Scientist: The starting design is a minibinder against a CMP deaminase from an unclassified Caudoviricetes virus.

Target: MVTEMDHLAMGLARAATEDSKCEGRIVGCVLLGKHGEILASGTNTLPTGCAHHEERVLSPGKYQWVEHAERSAIYGAARNGIPLGGSTAYTTLFPCCDCARGLIESGVSRVVSYTPDLNDPRWGEHFKVSLQMFSESGVDVAFLDGDA

Binder: MTDKEIMVKMFKLLIKIQKAERYNIEKIREYADQIIELMEEYEKNNEDDDDPDERSQEYIEYLAALAEEALAEAEEYEKKNQ

This is the structural model for those sequences.
Amino acid sequence: MVTEMDHLAMGLARAATEDSKCEGRIVGCVLLGKHGEILASGTNTLPTGCAHHEERVLSPGKYQWVEHAERSAIYGAARNGIPLGGSTAYTTLFPCCDCARGLIESGVSRVVSYTPDLNDPRWGEHFKVSLQMFSESGVDVAFLDGDA
Amino acid sequence: MTDKEIMVKMFKLLIKIQKAERYNIEKIREYADQIIELMEEYEKNNEDDDDPDERSQEYIEYLAALAEEALAEAEEYEKKNQ
């Protein structure tokens, strides 16, 4: 079920992208507690302290240099000692399988995003695996564009 | 501005506070002041509402409290490093 808080939280996830220096797809993520507490946020960007160079934020270098929004949020919570068990992740792009593993292992119980393009030539197989991982791990998945 | 637009703007300022935390208390104070101004705008926009959205009011206050806590932490850090 999608709530009004889910729509607000997705707006917060989009706001988290404001400082991204990444070229191409810019992704935002926010992790909320049971009562809407902001536990962490993130965007796809270079790791903290890494210098900005164009080759690091463009293909193909970005696939090695740029951290994903979801993992940035998870590791930010870890750095600040903030537990994520039972939280909801809001992502502006459906998680790849690497990020799905991080969300599951950090104790996130619900993911709200948009319907993934399962035919995407780069990410489609990742999205299929992510859906399966969430299903097997009991992580609830909700899509905002599916409420129309 | 709508209530949601105000909350999103407050959150954007909270992100700026988080990124500035280590070295610039003047910037943190500036952003916190802007968050308070946004909370005041929300209150003015809703002052005549006989049945206000209690959840929105609580969340606005929550966002403002985060800014106040971040400023207090920055002030304490500054004192310890003088």
């Amino acid at each position: 079920m999608v709530t009004e808080m889910d729509h607000l939280a997705m707006g917060l996830a989009r706001a988290a992208t404001e400082d991204s220096k990444c070229e191409g797809r810019i992704v935002g993520c926010v992790l909320l507690g049971k009562h809407g507490e902001i536990l962490a946020s993130g965007t796809n960007t270079l790791p903290t302290g890494c210098a900005h160079h164009e080759e690091r934020v463009l293909s193909p270098g970005k696939y090695q240099w740029v951290e994903h929004a979801e993992r940035s949020a998870i590791y930010g919570a870890a750095r600040n000692g903030i537990p994520l068990g039972g939280s909801t992740a809001y992502t502006t792009l459906f998680p790849c399988c690497d990020c799905a593993r991080g969300l599951i292992e950090s104790g996130v119980s619900r993911v709200v995003s948009y319907t993934p393009d399962l035919n995407d030539p780069r990410w489609g197989e990742h999205f299929k695996v992510s859906l399966q991982m969430f299903s097997e791990s009991g992580v609830d998945v909700a899509f905002l564009d599916g409420d129309a | 501005m709508t209530d949601k637009e105000i909350m999103v703007k407050m959150f954007k300022l909270l992100i700026k506070i988080q990124k500035a935390e280590r070295y610039n208390i003047e910037k943190i104070r500036e952003y916190a002041d802007q968050i308070i101004e946004l909370m005041e705008e929300y209150e003015k926009n809703n002052e005549d509402d006989d049945d206000p959205d209690e959840r929105s009011q609580e969340y606005i206050e929550y966002l403002a409290a985060l800014a106040e806590e971040a400023l207090a932490e920055a002030e304490e850090y500054e004192k310890k490093n003088q």

How does it sit?

Colleague: All structures and outcomes here are computed, with no experimental measurement behind them. Binder helix 1 follows a target helix: Met7 meets the target's Leu8, Phe11 its Leu12, Ala15 and loop residue Ile38, Lys12 its Ala15 and Glu18, Ile15 its Ala16, and Lys19 its Asp19. On binder helix 3, Tyr59 covers the target's Met5, Leu8 and Gly36, and Tyr62 its Glu37 and Ile38. These tyrosines hydrogen-bond to the backbone of Gly36 and Ile38, respectively.

Scientist: With that design as the incumbent, what does Lys12Phe + Tyr62Phe + Leu63Ile do?

Colleague: It is predicted to be strongly deleterious, with no reliable placement on the target. Phe62 lacks the hydroxyl that could bond to the target's Ile38 backbone, though any of these replacements might be responsible.

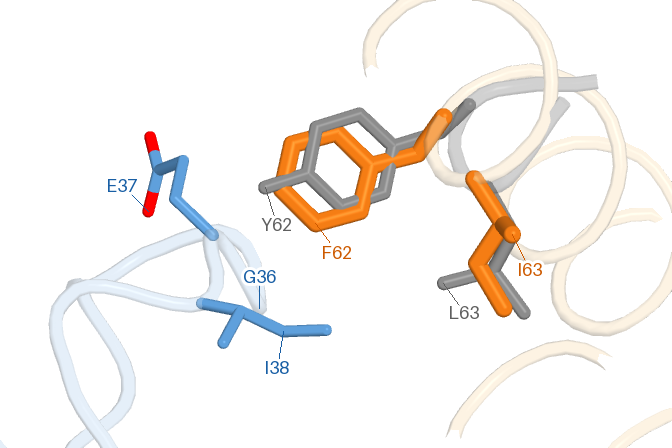
Tyr62Phe and Leu63Ile overlaid on the earlier pose near target Gly36, Glu37 and Ile38, with old side chains gray, new ones orange and target residues blue. Throughout, dashed lines are the polar contacts of just the one model drawn; the text goes by what most predictions agree on, which may be fewer bonds.

Scientist: And Lys12Trp + Lys19His?

Colleague: Predicted affinity is much lower, and the pose is uncertain. Removing positive charges beside the target's acidic Glu18 and Asp19 may be costly.

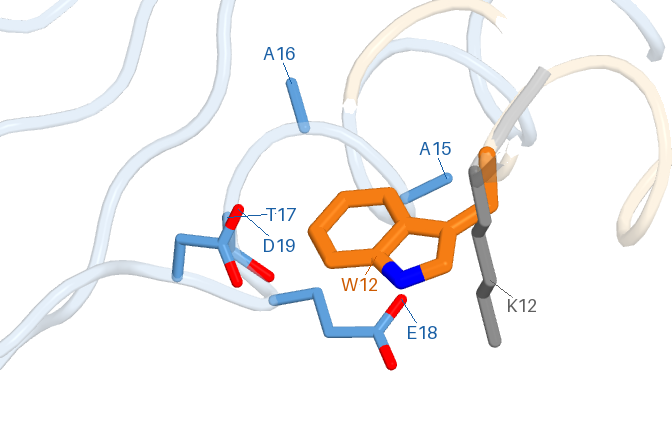
Lys12Trp overlaid on the earlier pose near target Ala15, Glu18 and Asp19.

Scientist: What about Val8Phe + Leu66Gln?

Colleague: This mutant is far less likely to bind, by the model, and finds no dependable pose. Binder Val8 only grazes the target's Gly11, Leu12 and Ala15, but a ring may not fit there.

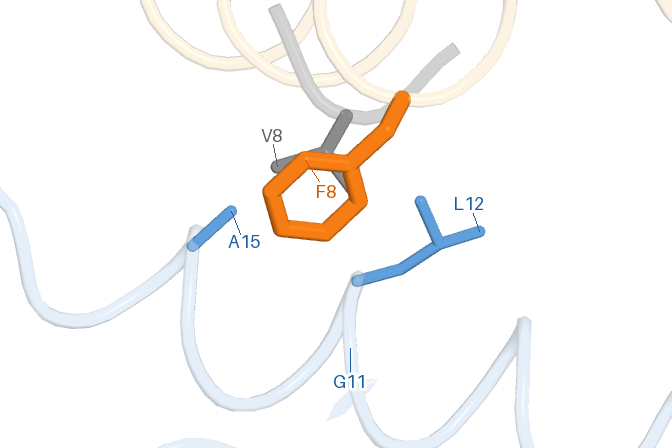
Val8Phe near target Gly11, Leu12 and Ala15.

Scientist: Ile15Met + Leu66Gln?

Colleague: Predicted binding is greatly reduced. Binder Ile15 rests on the target's Ala16, and Leu66 brushes its Ile38. With no trustworthy pose for the mutant, the contacts offer no explanation.

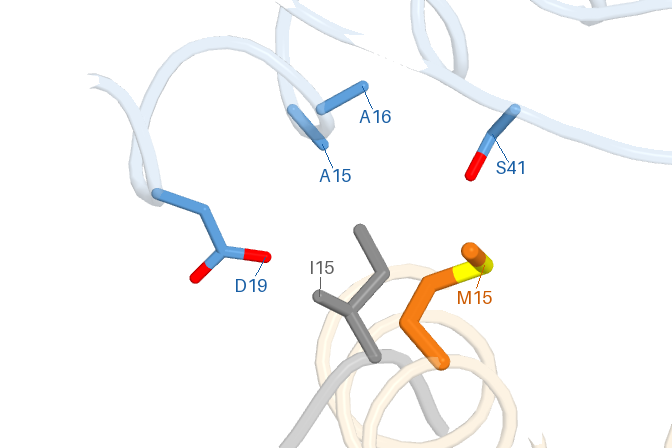
Ile15Met near target Ala15, Ala16, Asp19 and Ser41.

Scientist: How does Met7Tyr + Leu66Glu fare?

Colleague: It is predicted to be very harmful, leaving the placement unresolved. A rigid ring replaces the flexible methionine on the target's Leu8, and a charge arrives near its hydrophobic Ile38. Either could hurt.

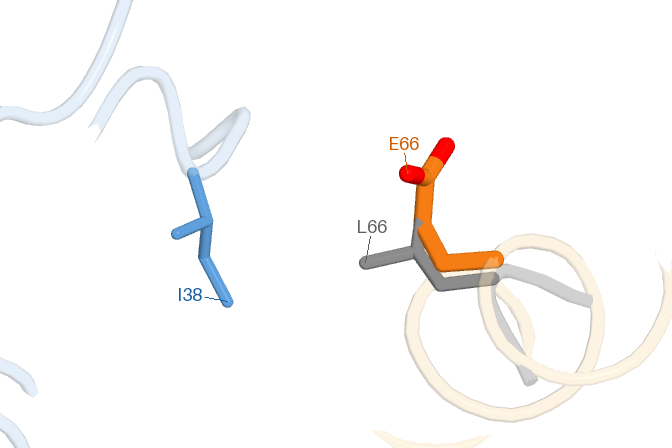
Leu66Glu overlaid on the earlier pose near target Ile38.

Scientist: What about Phe11Gly + Ile15Met + Leu66Gln?

Colleague: Predicted affinity is much higher, and this becomes the incumbent. Binder Gly11 hardly reaches the target, while Met15 now packs against the target's Leu12, Ile38 and Ser41. Binder Gln18 and Lys19 gain hydrogen bonds to the backbone of target Ile38 and Ser41, respectively. Binder Tyr62 stops packing against Ile38, and Gln66 makes no lasting contact.

Only Phe11Gly separates this mutant from Ile15Met + Leu66Gln, so it is decisive in this combination. Removing the ring probably lets methionine take over part of its surface.

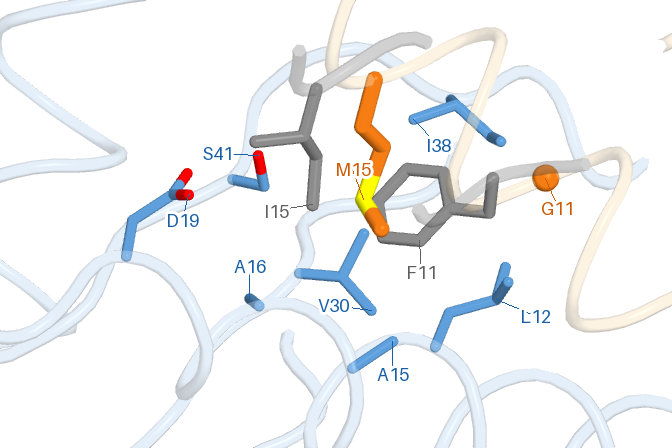
Ile15Met and Phe11Gly near target Leu12, Ala15, Ile38 and Ser41.

Scientist: From there, Gly11Val + Lys12Tyr + Tyr62His?

Colleague: The set is predicted to be severely deleterious, with no convincing pose. Valine may crowd binder Met15, and tyrosine cannot keep the salt bridge that Lys12 now makes with the target's Glu18. Histidine may also fall short of the target's Ile38 backbone.

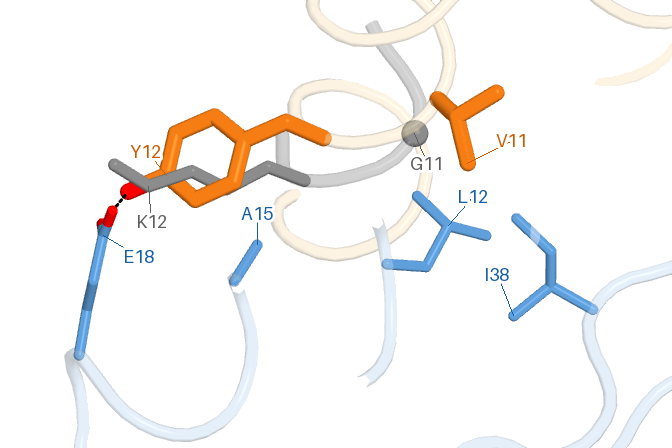
Lys12Tyr and Gly11Val near target Leu12, Ala15, Glu18 and Ile38.

Scientist: And Lys12Tyr + Tyr59Ile?

Colleague: Predicted binding is sharply reduced. Binder Tyr12 keeps the target's Ala15 but loses Glu18. Binder Ile59 still covers the target's Met5 and Leu8 but cannot hydrogen-bond to Gly36. Hydrophobic packing apparently does not make up for the lost polar contacts.

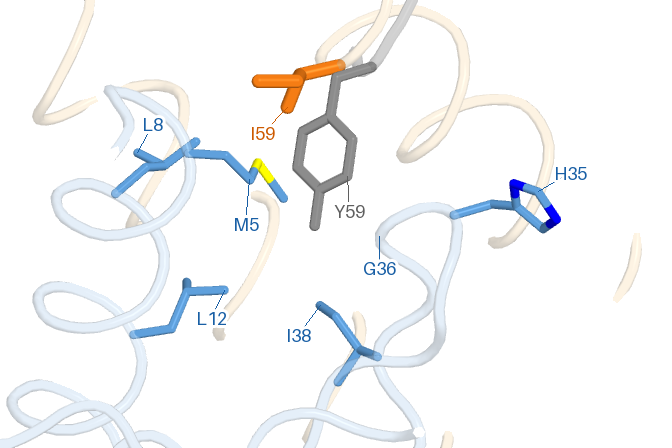
Tyr59Ile near target Met5, Leu8 and Gly36.

Scientist: What does Lys12Leu + Leu14Met + Tyr62Trp give?

Colleague: By the model, it is much less likely to bind, and its position is uncertain. Leucine cannot pair with the target's Glu18, and tryptophan may not reproduce tyrosine's bond to the target's Ile38 backbone.

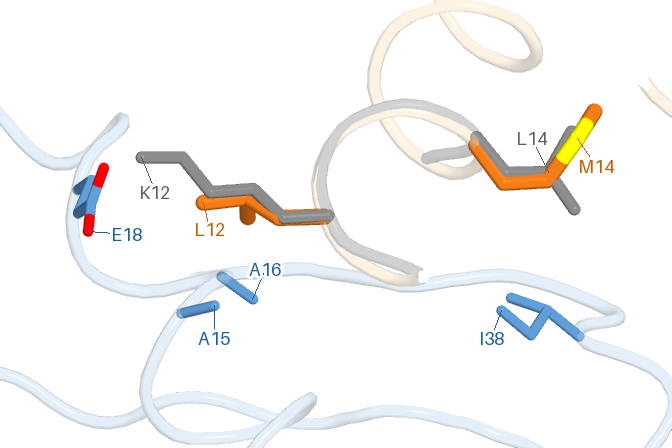
Lys12Leu and Leu14Met overlaid on the earlier pose near target Ala15, Glu18 and Ile38.

Scientist: Lys12Arg + Met15Trp + Tyr62Arg?

Colleague: Predicted affinity is far lower, without a credible pose. Arg12 preserves the charge, but tryptophan may be too bulky for methionine's place among the target's Leu12, Ile38 and Ser41. The binder also gives up Tyr62, so the cause is unclear.

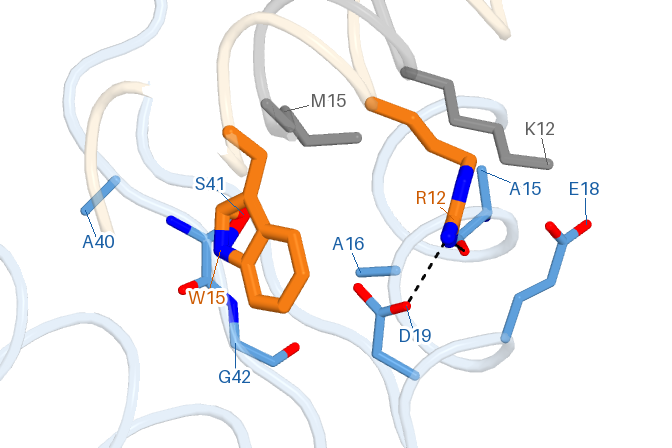
Met15Trp and Lys12Arg near target Ala16, Glu18, Asp19 and Ser41.

Scientist: How about Leu14Tyr + Leu63Tyr?

Colleague: The pair is predicted to be very harmful. Both leucines only skim the target's Ile38. Both tyrosines pack against it, and Tyr63 hydrogen-bonds to the target backbone at Gly36 and Ile38. However, binder Tyr59 loses its hold on Gly36, and Lys12 its packing against target Glu18. The new contacts seem to displace more useful ones.

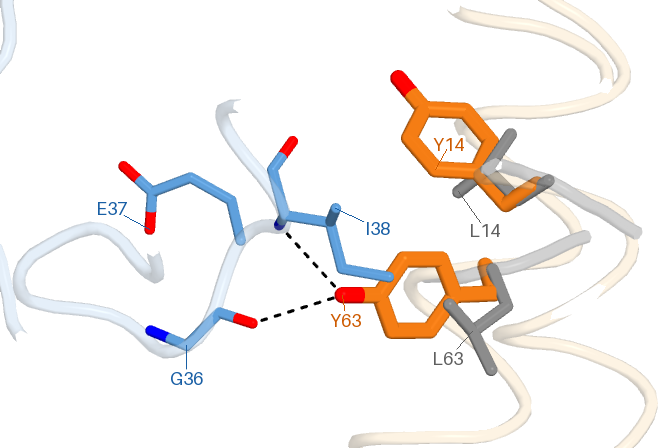
Leu63Tyr and Leu14Tyr near target Gly36, Glu37 and Ile38.

Scientist: And Gly11Ser + Met15Phe + Lys19Arg?

Colleague: Predicted binding is heavily reduced, and no reliable pose emerges. Serine and phenylalanine could crowd the space that binder Met15 fits, while arginine could disturb Lys19's bond to the target's Ser41 backbone.

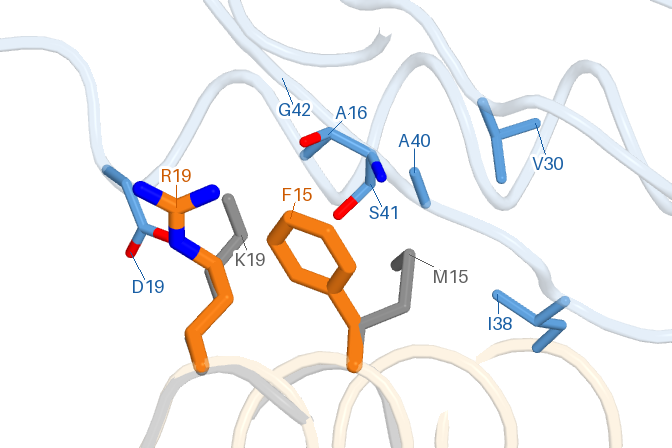
Met15Phe and Lys19Arg overlaid on the earlier pose near target Ala16, Asp19, Ile38 and Ser41.

Scientist: What happens with Lys12Gln + Leu14Met + Gln18Met?

Colleague: Predicted affinity is lower. Binder Gln12 keeps the target's Ala15 but drops Glu18. Both methionines pack against the target's Ile38, and Met18 also reaches its Leu39, but Gln18's bond to the target backbone is gone. Trading polar contacts for packing again looks unfavorable.

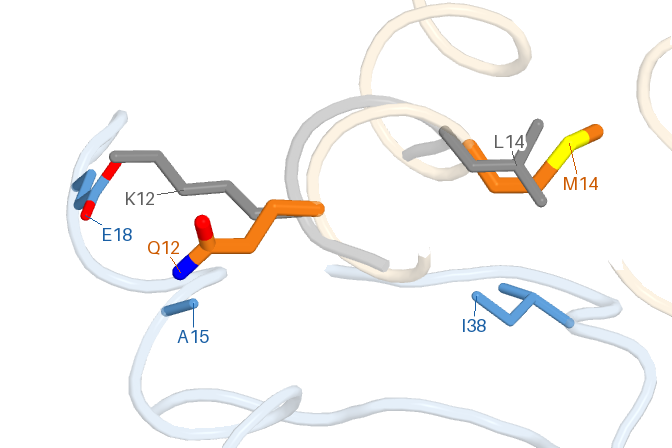
Lys12Gln and Leu14Met near target Ala15, Glu18 and Ile38.

Scientist: Lys12Asn + Tyr59Trp?

Colleague: This is predicted to be beneficial and becomes the incumbent. Binder Asn12 keeps the target's Ala15 and hydrogen-bonds to its Glu18, while binder Lys16 takes over the salt bridge. Trp59 retains tyrosine's contacts, including the Gly36 backbone bond, and extends to the target's Leu12 and Ile38. A larger ring that still donates a hydrogen bond plausibly suits this patch, though neither replacement appears alone.

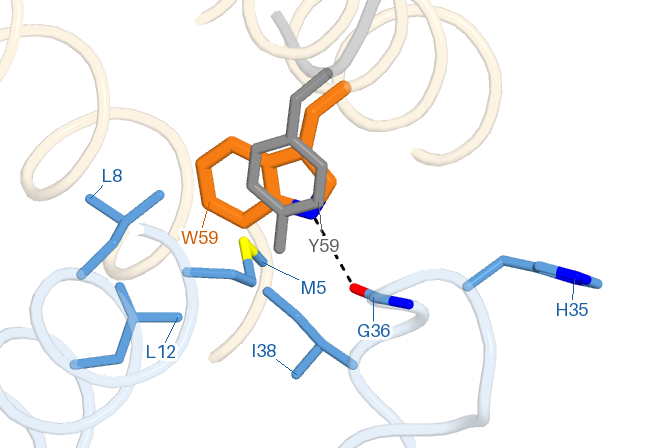
Tyr59Trp near target Met5, Leu8, Leu12, Gly36 and Ile38.

Scientist: From that design, Val8Phe + Trp59Val?

Colleague: The model makes it far less likely to bind and cannot place it confidently. Valine lacks tryptophan's reach and hydrogen-bond donor. Phenylalanine may also crowd the target's Leu8 and Gly11, where binder Val8 now nestles.

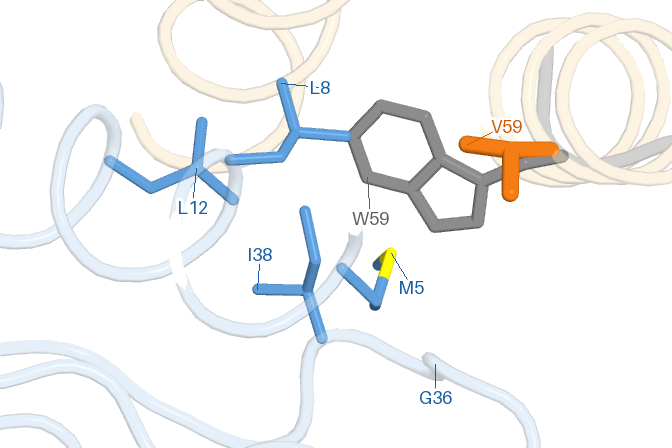
Trp59Val overlaid on the earlier pose near target Met5, Leu8, Leu12, Gly36 and Ile38.

Scientist: What about Leu14Phe + Arg55Asn?

Colleague: It is predicted to be about neutral, so the incumbent stays. Binder Phe14 and Leu63 now pack against the target's Ile38, while Asn55 gives up arginine's faint contact with its His35 and Gly36. These peripheral changes may matter little, or cancel out.

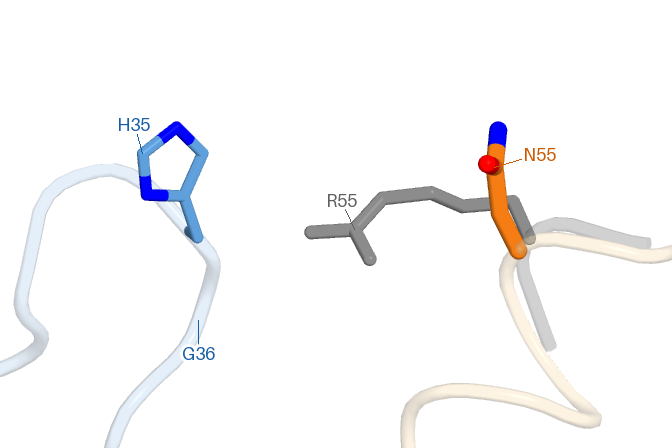
Arg55Asn near target His35 and Gly36.

Scientist: And Asn12Phe + Leu14Ile + Lys19His?

Colleague: Predicted binding is greatly reduced. Binder Phe12 packs against the target's Ala15 and Glu18, but both the Glu18 hydrogen bond and binder Lys16's salt bridge disappear. His19 keeps the hydrogen bonds to target Ser41. Binder Ile14 and Leu63 pack against target Ile38 as Met15 and Trp59 lose it. A new salt bridge between binder Lys4 and target Glu4 apparently cannot compensate.

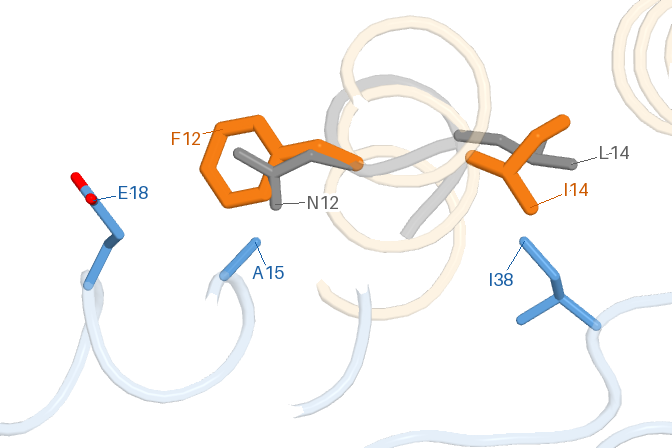
Asn12Phe and Leu14Ile near target Ala15, Glu18 and Ile38.

Scientist: Which design is best overall?

Colleague: The one carrying Phe11Gly + Lys12Asn + Ile15Met + Tyr59Trp + Leu66Gln. Its interface is confidently modelled, and its predicted affinity is much higher than the starting design's.

Final binder: MTDKEIMVKMGNLLMKIQKAERYNIEKIREYADQIIELMEEYEKNNEDDDDPDERSQEWIEYLAAQAEEALAEAEEYEKKNQ

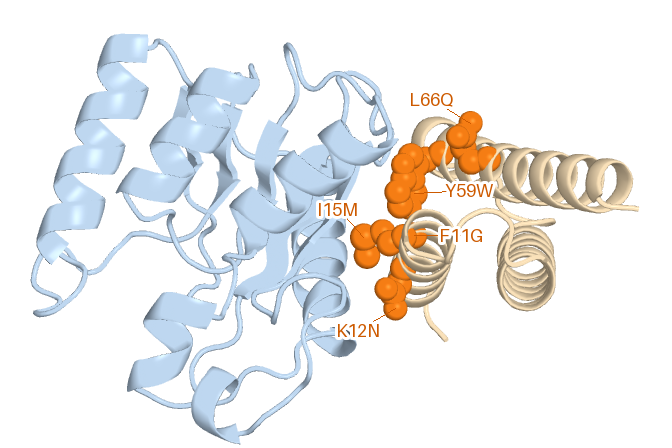
The final complex, with the target pale blue, the binder pale orange and side chains that differ from the start as orange spheres.

Scientist: So what does this target want from a binder?

Colleague: The predictions favor covering its hydrophobic patch of Met5, Leu8, Leu12 and Ile38 while satisfying the polar groups around it. On the binder, that means flexible Met15 with glycine at 11 apparently making room, Met7 and compact Val8 against the target helix, and a large ring that donates a hydrogen bond at 59. Binder Trp59, Gln18, Tyr62 and Lys19 hold the target backbone at Gly36, Ile38 and Ser41. The target's Glu18 favors polar partners, here binder Asn12 and Lys16.

The predictions argue against hydrophobic residues at binder position 12, rings at 8 or 15, aliphatic side chains at 59, and replacing Tyr62, although each comes with other replacements, so individual blame is uncertain. Extra packing on the target's Ile38 brings no predicted gain when it costs established hydrogen bonds.